# Side-chain swaps in a minibinder against a KH domain of IGF2BP1

The starting design was a 94-residue minibinder that sat along a strand of its target, a KH domain of human insulin-like growth factor 2 mRNA-binding protein 1 (IGF2BP1).

Target sequence: KLETHIRVPASAAGRVIGKGGKTVNELQNLTAAEVVVPRDQTPDENDQVIVKIIGHFYASQMAQRKI

Starting binder: STRIRVRLRLYEDARGRPVLRMEIVIFREGRPIPEERTYILRMPASADRRRVRRYYRRMRRLAERIAGARGRAAERLLQQLLGVLGEMDEEFDQ

The two are predicted to dock like this:
Amino acid sequence: KLETHIRVPASAAGRVIGKGGKTVNELQNLTAAEVVVPRDQTPDENDQVIVKIIGHFYASQMAQRKI
Amino acid sequence: STRIRVRLRLYEDARGRPVLRMEIVIFREGRPIPEERTYILRMPASADRRRVRRYYRRMRRLAERIAGARGRAAERLLQQLLGVLGEMDEEFDQ
Repeated sequence: KLETHIRVPASAAGRVIGKGGKTVNELQNLTAAEVVVPRDQTPDENDQVIVKIIGHFYASQMAQRKI
Repeated sequence: STRIRVRLRLYEDARGRPVLRMEIVIFREGRPIPEERTYILRMPASADRRRVRRYYRRMRRLAERIAGARGRAAERLLQQLLGVLGEMDEEFDQ
């Protein structure tokens, strides 16, 4: 499997997860990729955090585009 | 215009599995923060090293061409590089 790390604004990471994790669950079901936002991150100097996407290349690309 | 930097590493993890790591930074005019992506492909310990190295050399050549390119040319080369990564993922996804 391919693991992809992208950097997004910290505020965007919250939107990726969604209320009660509903948004990220729907994204994972639609794309067949696993999407993980590590919870104990310190934002970088540009106020960005990492989102991890795990799956086959095509699935990961689809998930990345939706984020 | 767009400028792209690619760093590419091939190594083996503690379990003897080949790992390809690709770090991409994209600088766009008018954007204060560059876009960063990292791709990590872990291959089985049984992976044919000659084939793994062949993919790596193809990617290294594309990364070098990207470093000397700007704008749409750099973006097209990045798409080609990502295409090779996709081929590699498909071959070693077991």

The binder's third strand paired with the target through backbone hydrogen bonds, from T38 to target H5 and from I40 to target E3. Salt bridges flanked this pairing, joining E36 to target R7 and R42 to target E3. Between them, Y39 lay against target L2 and T4, and L41 against target L2.

From the binder's second helix, L82, L85 and D89 gathered around target F57, with L85 also reaching target L2. In the loops, I33 met target N46, and D93 met target K1 and H56.

All structures and binding outcomes here were predicted, and none was measured. Each mutant was compared with the parent sequence, meaning the best design up to that point.

## 1. L41D and L82S

Swapping in L41D and L82S left predicted binding about the same. D41 still rested against target L2, while S82 nearly lost touch with target F57 and L85 left target L2. New contacts may have compensated: Y39 reached target F57, and R42 paired its backbone with that of target K1.

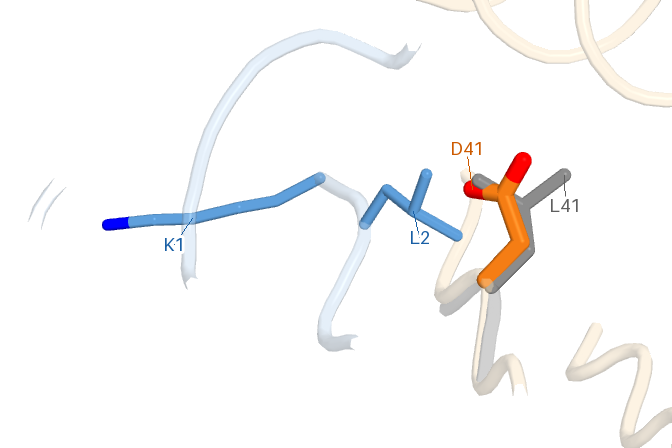
L41D near target K1 and L2, with the old side chain in gray, the new one in orange and target residues in blue. Here and below, any dashes link polar atoms that lie close in one sampled model; the description keeps to bonds found in a majority of the models.

## 2. I24V and I33V

The I24V, I33V mutant ranked level with the parent sequence. Position 24, on the second strand, had no lasting target contact with either side chain. In the loop, valine met target N46 as isoleucine had, suggesting that the extra carbon mattered little.

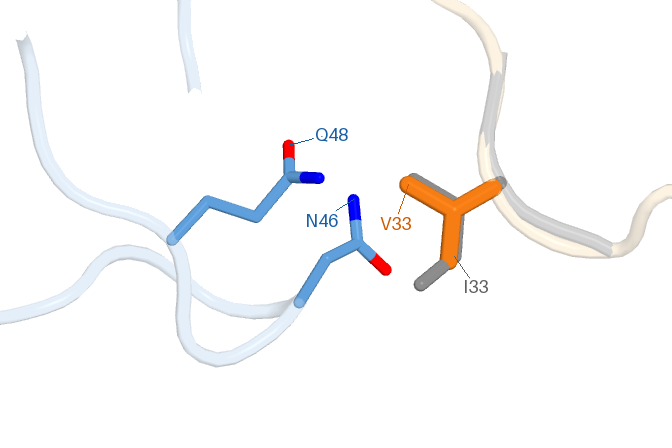
I33V beside target N46 and Q48.

## 3. D89Y

D89Y was predicted to weaken binding greatly. On the second helix, aspartate had hydrogen-bonded to the backbone of target F57. Tyrosine spread across target K1, L2, H56 and F57 but lost that bond, and binder L41 and L85 both came off target L2. Broader packing apparently could not replace a well-placed polar group.

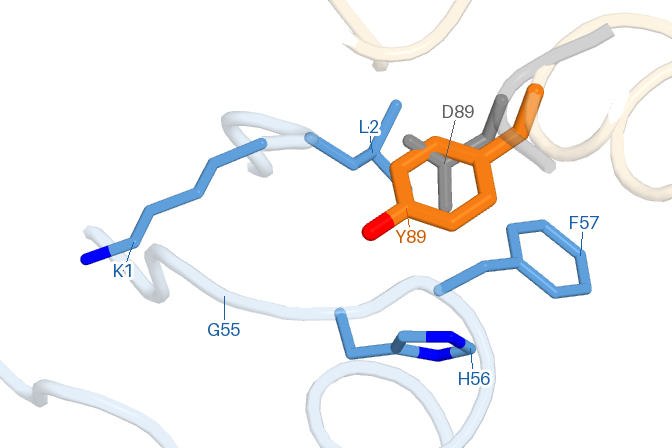
D89Y with target K1, L2, G55, H56 and F57.

## 4. L41S and G86V

With L41S and G86V, predicted affinity decreased. Serine only grazed target L2, where leucine had packed, while valine settled against target F57, which glycine had hardly reached. Binder D89 shifted onto target L2 and lost both its packing and its hydrogen bond with target F57. Valine may have crowded it out, though the swaps were not tested separately.

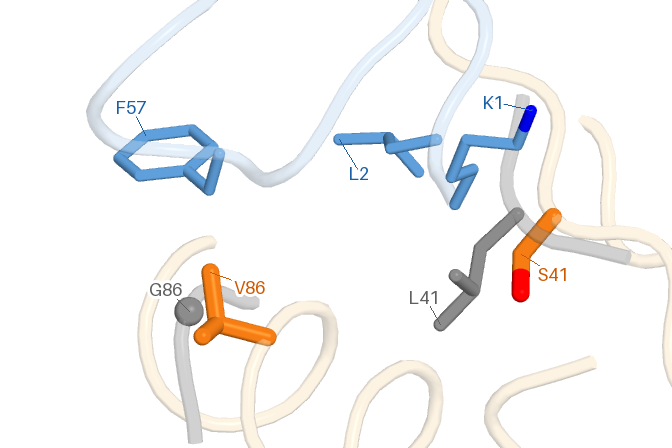
L41S and G86V with target K1, L2 and F57.

## 5. E36Q and D89T

The mutant carrying E36Q and D89T ranked worse. Glutamine stayed against target R7, exchanging the salt bridge for a hydrogen bond between backbones. Threonine still touched target F57 but no longer bonded to its backbone, perhaps because the short, branched side chain could not reach.

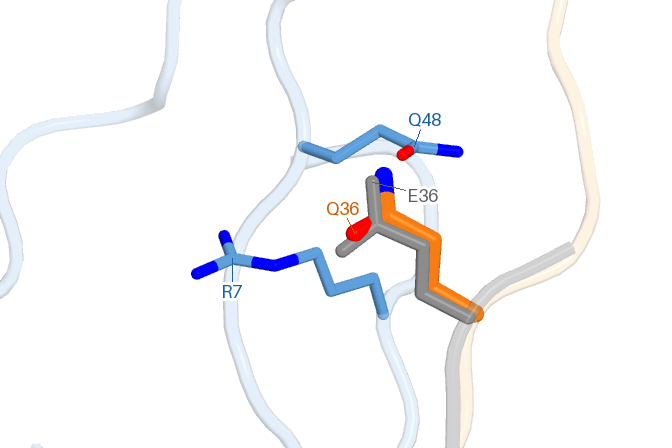
E36Q beside target R7 and Q48.

## 6. E36Q and D89E

Pairing E36Q with D89E was predicted to strengthen binding, and this mutant became the parent sequence. Q36 behaved as in mutant 5. E89 kept the hydrogen bond to the target F57 backbone, added one to target H56, and packed against target K1 and H56 instead of F57.

Mutants 5 and 6 differed only at position 89, so glutamate was clearly preferred to threonine. It probably suited this spot because it retained aspartate's carboxylate on a longer arm.

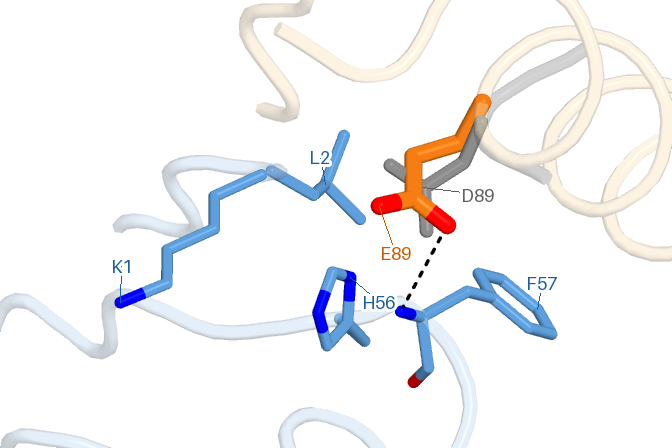
D89E with target K1, L2, H56 and F57.

## 7. Y39L

Predicted binding was weaker with Y39L. In the new parent sequence, this third-strand tyrosine lay on target L2 and T4 and also hydrogen-bonded to Q61 and Q64 on the target's helix. Leucine preserved the packing but not the bonds, which suggests that the site rewarded a long side chain with a polar tip.

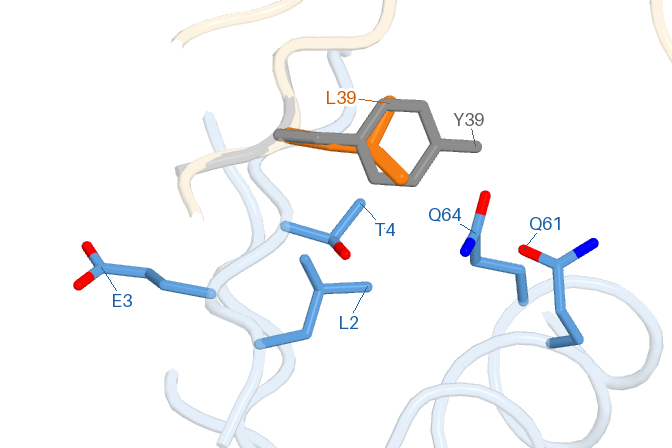
Y39L among target L2, E3, T4, Q61 and Q64.

## 8. Y39D and L85Y

Together, Y39D and L85Y ranked far worse. Aspartate hydrogen-bonded to target T4 but gave up target L2, Q61 and Q64, although binder R37 bonded to those glutamines instead. Y85 touched target F57 as well as L2, while binder E89 lost its bond to the target F57 backbone. Either swap could have been responsible.

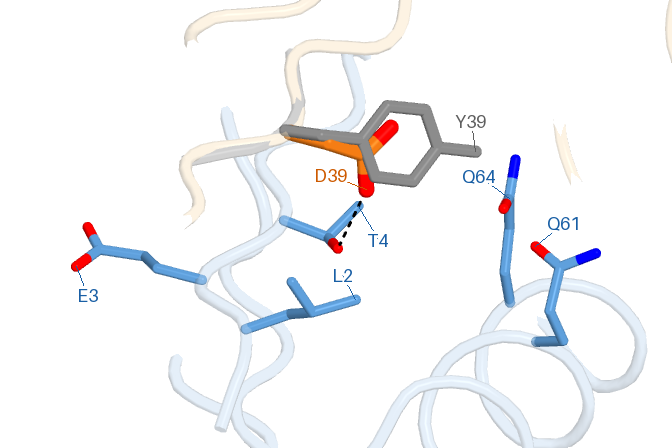
Y39D among target L2, E3, T4, Q61 and Q64.

## 9. T38Q and L82F

Predicted affinity decreased sharply with T38Q and L82F. Q38 held the backbone pairing with target H5 and added a hydrogen bond to that residue, and F82 lay against target F57 as leucine had. Binder Y39 lost its bond to target Q61, but these modest changes did not explain so large a drop.

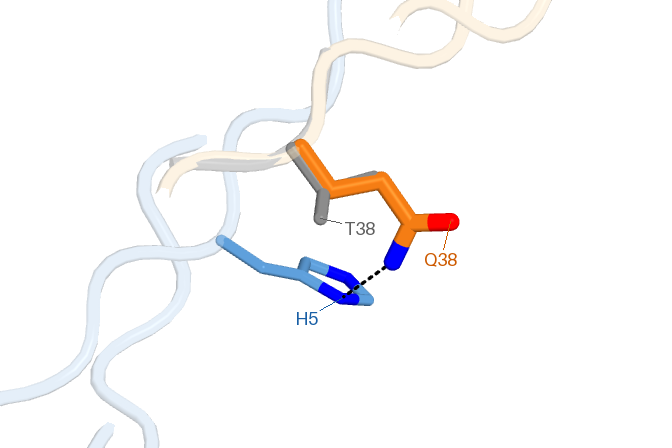
T38Q next to target H5.

## 10. E89H

The single swap E89H was predicted to diminish binding severely. Histidine kept the bond to the target F57 backbone, so that bond alone was not enough. It lost glutamate's hydrogen bond to target H56 and moved from target K1 to L2, while binder L82 and L85 came off target F57 and L2, respectively. As with D89Y, a ring in place of the acid seemed to disturb how the helix sat.

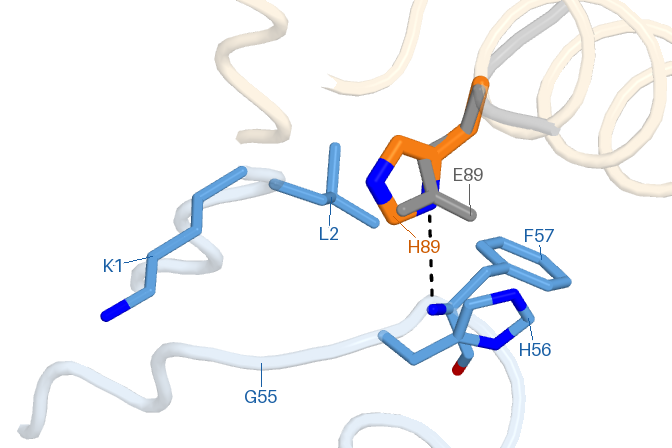
E89H with target K1, L2, G55, H56 and F57.

## 11. T38H and Y39F

The combination of T38H and Y39F ranked worse. H38 maintained the backbone pairing with target H5. F39 still covered target L2 and T4 but, lacking a hydroxyl, made no bonds to target Q61 or Q64. That echoed Y39L, although the histidine may have shared the blame.

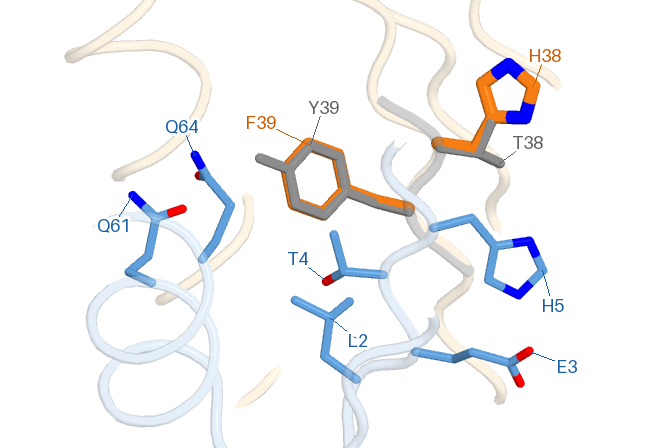
Y39F and T38H with target L2, E3, T4, H5, Q61 and Q64.

## 12. T38Y

T38Y gave weaker predicted binding. Tyrosine retained the backbone bond to target H5 and added side-chain packing there, but neighboring binder Y39 lost its bond to target Q61. The bulky ring may have nudged the strand, though the contacts offered no firm explanation.

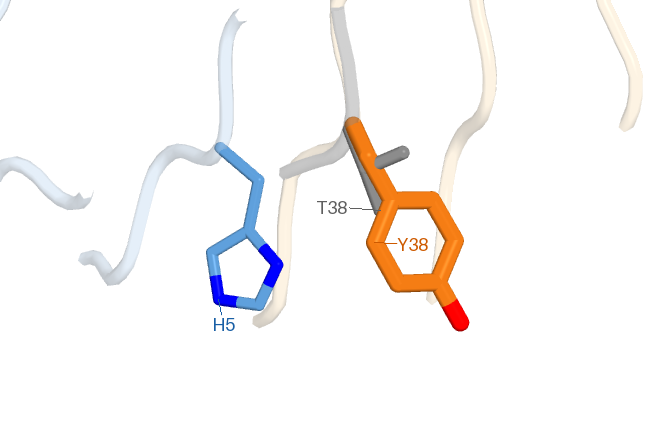
T38Y next to target H5.

## 13. R42E and L85Y

With R42E and L85Y, predicted binding was much weaker. E42 paired its backbone with target K1, but the salt bridge to target E3 was gone, and like charges may have repelled. Y85 added target F57 to its contact with target L2, and binder E89 again lost its bond to the target F57 backbone. Both L85Y mutants showed that loss, hinting at crowding, but neither isolated the swap.

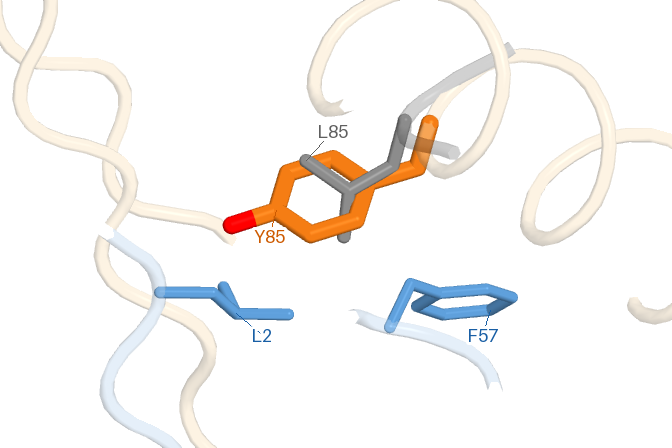
L85Y with target L2 and F57.

## 14. Q36E and G86P

Q36E with G86P made no real difference to predicted affinity. E36 recovered the salt bridge to target R7 and dropped the backbone bond. Proline touched target F57 and Y58, where glycine had made almost no contact. Losses elsewhere, including the bond from binder Y39 to target Q61, may have offset these gains.

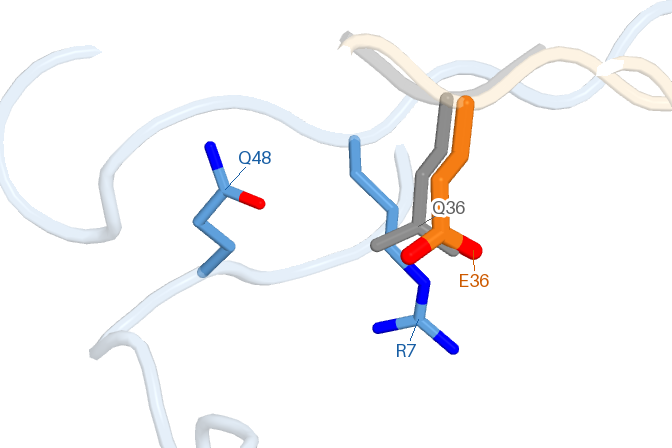
Q36E beside target R7 and Q48.

## 15. Q36E and D93P

The Q36E, D93P mutant ranked about even with the parent sequence. Here E36 had both the salt bridge and the backbone bond to target R7. Near the binder's end, proline gave up aspartate's hydrogen bonds to target K1 and H56, while Q94 paired its backbone with target K1. The swaps were either both minor or cancelled out.

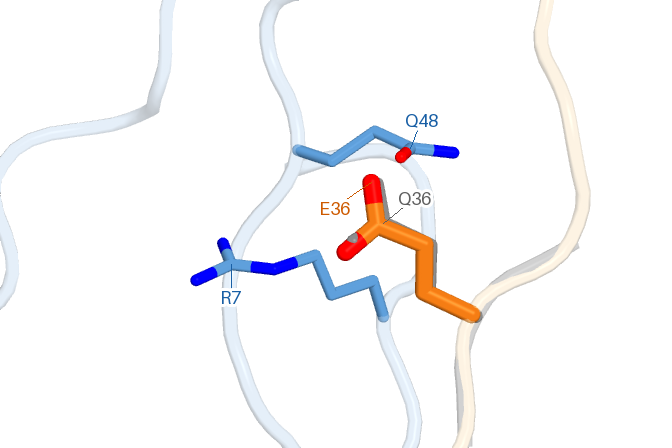
Q36E with target R7 and Q48.

## 16. D93P and Q94N

D93P and Q94N were predicted to boost binding slightly, and both entered the parent sequence. P93 lost the bonds to target K1 and H56 and formed nothing lasting in their place, while N94, like glutamine, only brushed target K1. The contacts did not account for the gain.

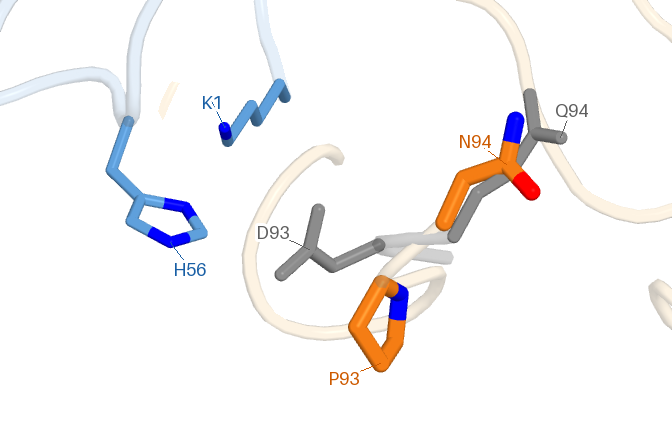
D93P and Q94N near target K1 and H56.

## 17. I40K

I40K ranked slightly worse. Lysine kept the strand's backbone bond to target E3 but lost isoleucine's packing against it. Despite the opposite charges, no salt bridge appeared, possibly because binder R42 already engaged that glutamate.

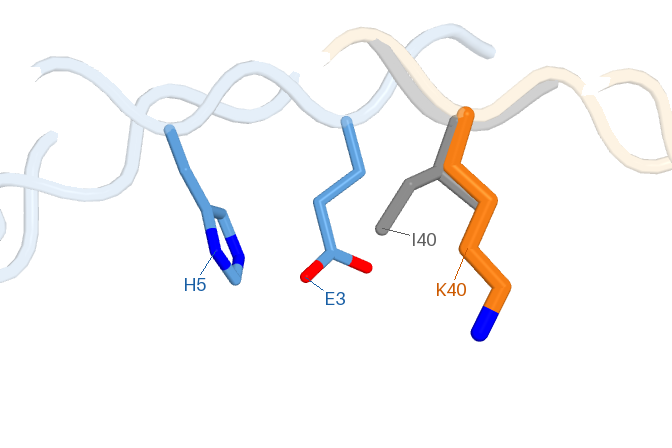
I40K with target E3 and H5.

## 18. T38L

Predicted affinity increased a little with T38L, which was carried into the parent sequence. Leucine preserved the backbone bond to target H5 and also lay against that residue, although binder Q36 lost its backbone bond to target R7 and L41 left target L2. Tyrosine had packed here too and ranked worse, so leucine's smaller size or different shape probably mattered.

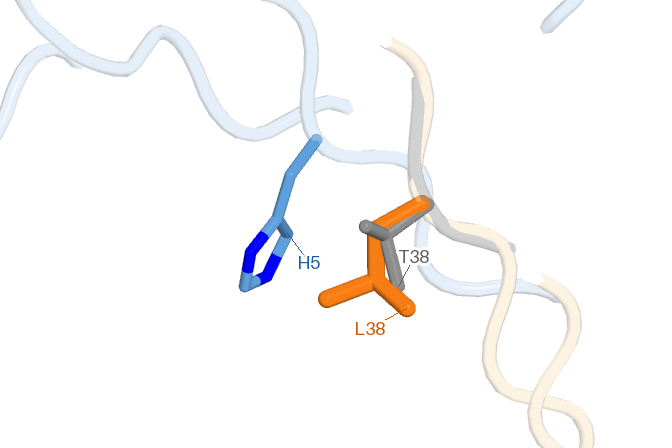
T38L next to target H5.

## 19. I33K and L38H

Introducing I33K and L38H was predicted to weaken binding greatly. K33 stayed against target N46 and added a bond to its backbone. H38 remained paired with target H5 but lost leucine's packing, and binder Q36 slipped off target R7. Both mutants with H38 fared poorly, though each included another swap.

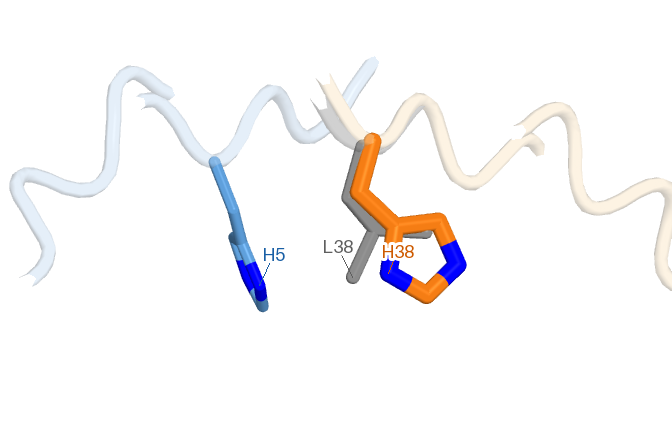
L38H next to target H5.

## The final design and what this target wants

The best design was mutant 18, carrying E36Q, T38L, D89E, D93P and Q94N. It ranked far better than the start, and its interface was predicted with confidence.

Final binder: STRIRVRLRLYEDARGRPVLRMEIVIFREGRPIPEQRLYILRMPASADRRRVRRYYRRMRRLAERIAGARGRAAERLLQQLLGVLGEMEEEFPN

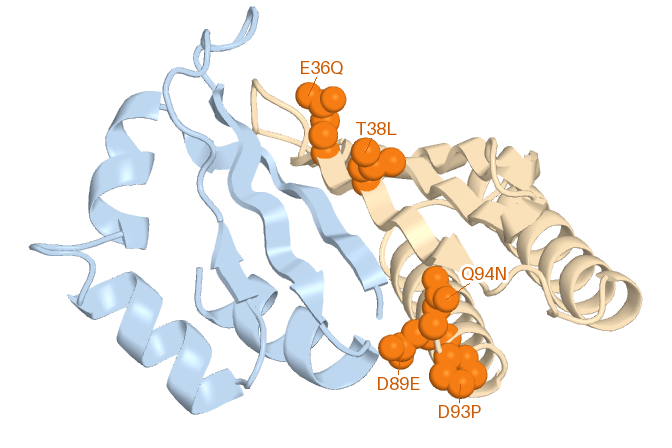
The final complex, with the target in pale blue, the binder in pale orange and side chains that differ from the start as orange spheres.

The predictions favored a binder strand paired through the backbones of positions 38 and 40 with target H5 and E3. Aliphatic side chains had a slight edge there, leucine at 38 and isoleucine at 40. Position 39 did best as tyrosine, covering target L2 and T4 while hydrogen-bonding to target Q64. Arginine at 42 complemented target E3, whereas position 36 appeared to accept glutamine or glutamate against target R7.

On the helix, the clearest preference was for glutamate at 89, bonding to target H56 and the target F57 backbone. Leucines at 82 and 85 supplied packing against target F57 and L2. Binder positions 41 and 93 seemed more forgiving.

The predictions argued against tyrosine or histidine at 89, tyrosine at 38, and giving up the tyrosine at 39. Less certainly, because they came only in paired swaps, they also disfavored aromatic residues at 82 and 85, histidine at 38 and an acid at 42. Added contacts were a poor guide by themselves, since several mutants gained them while disturbing their neighbors and ranked worse.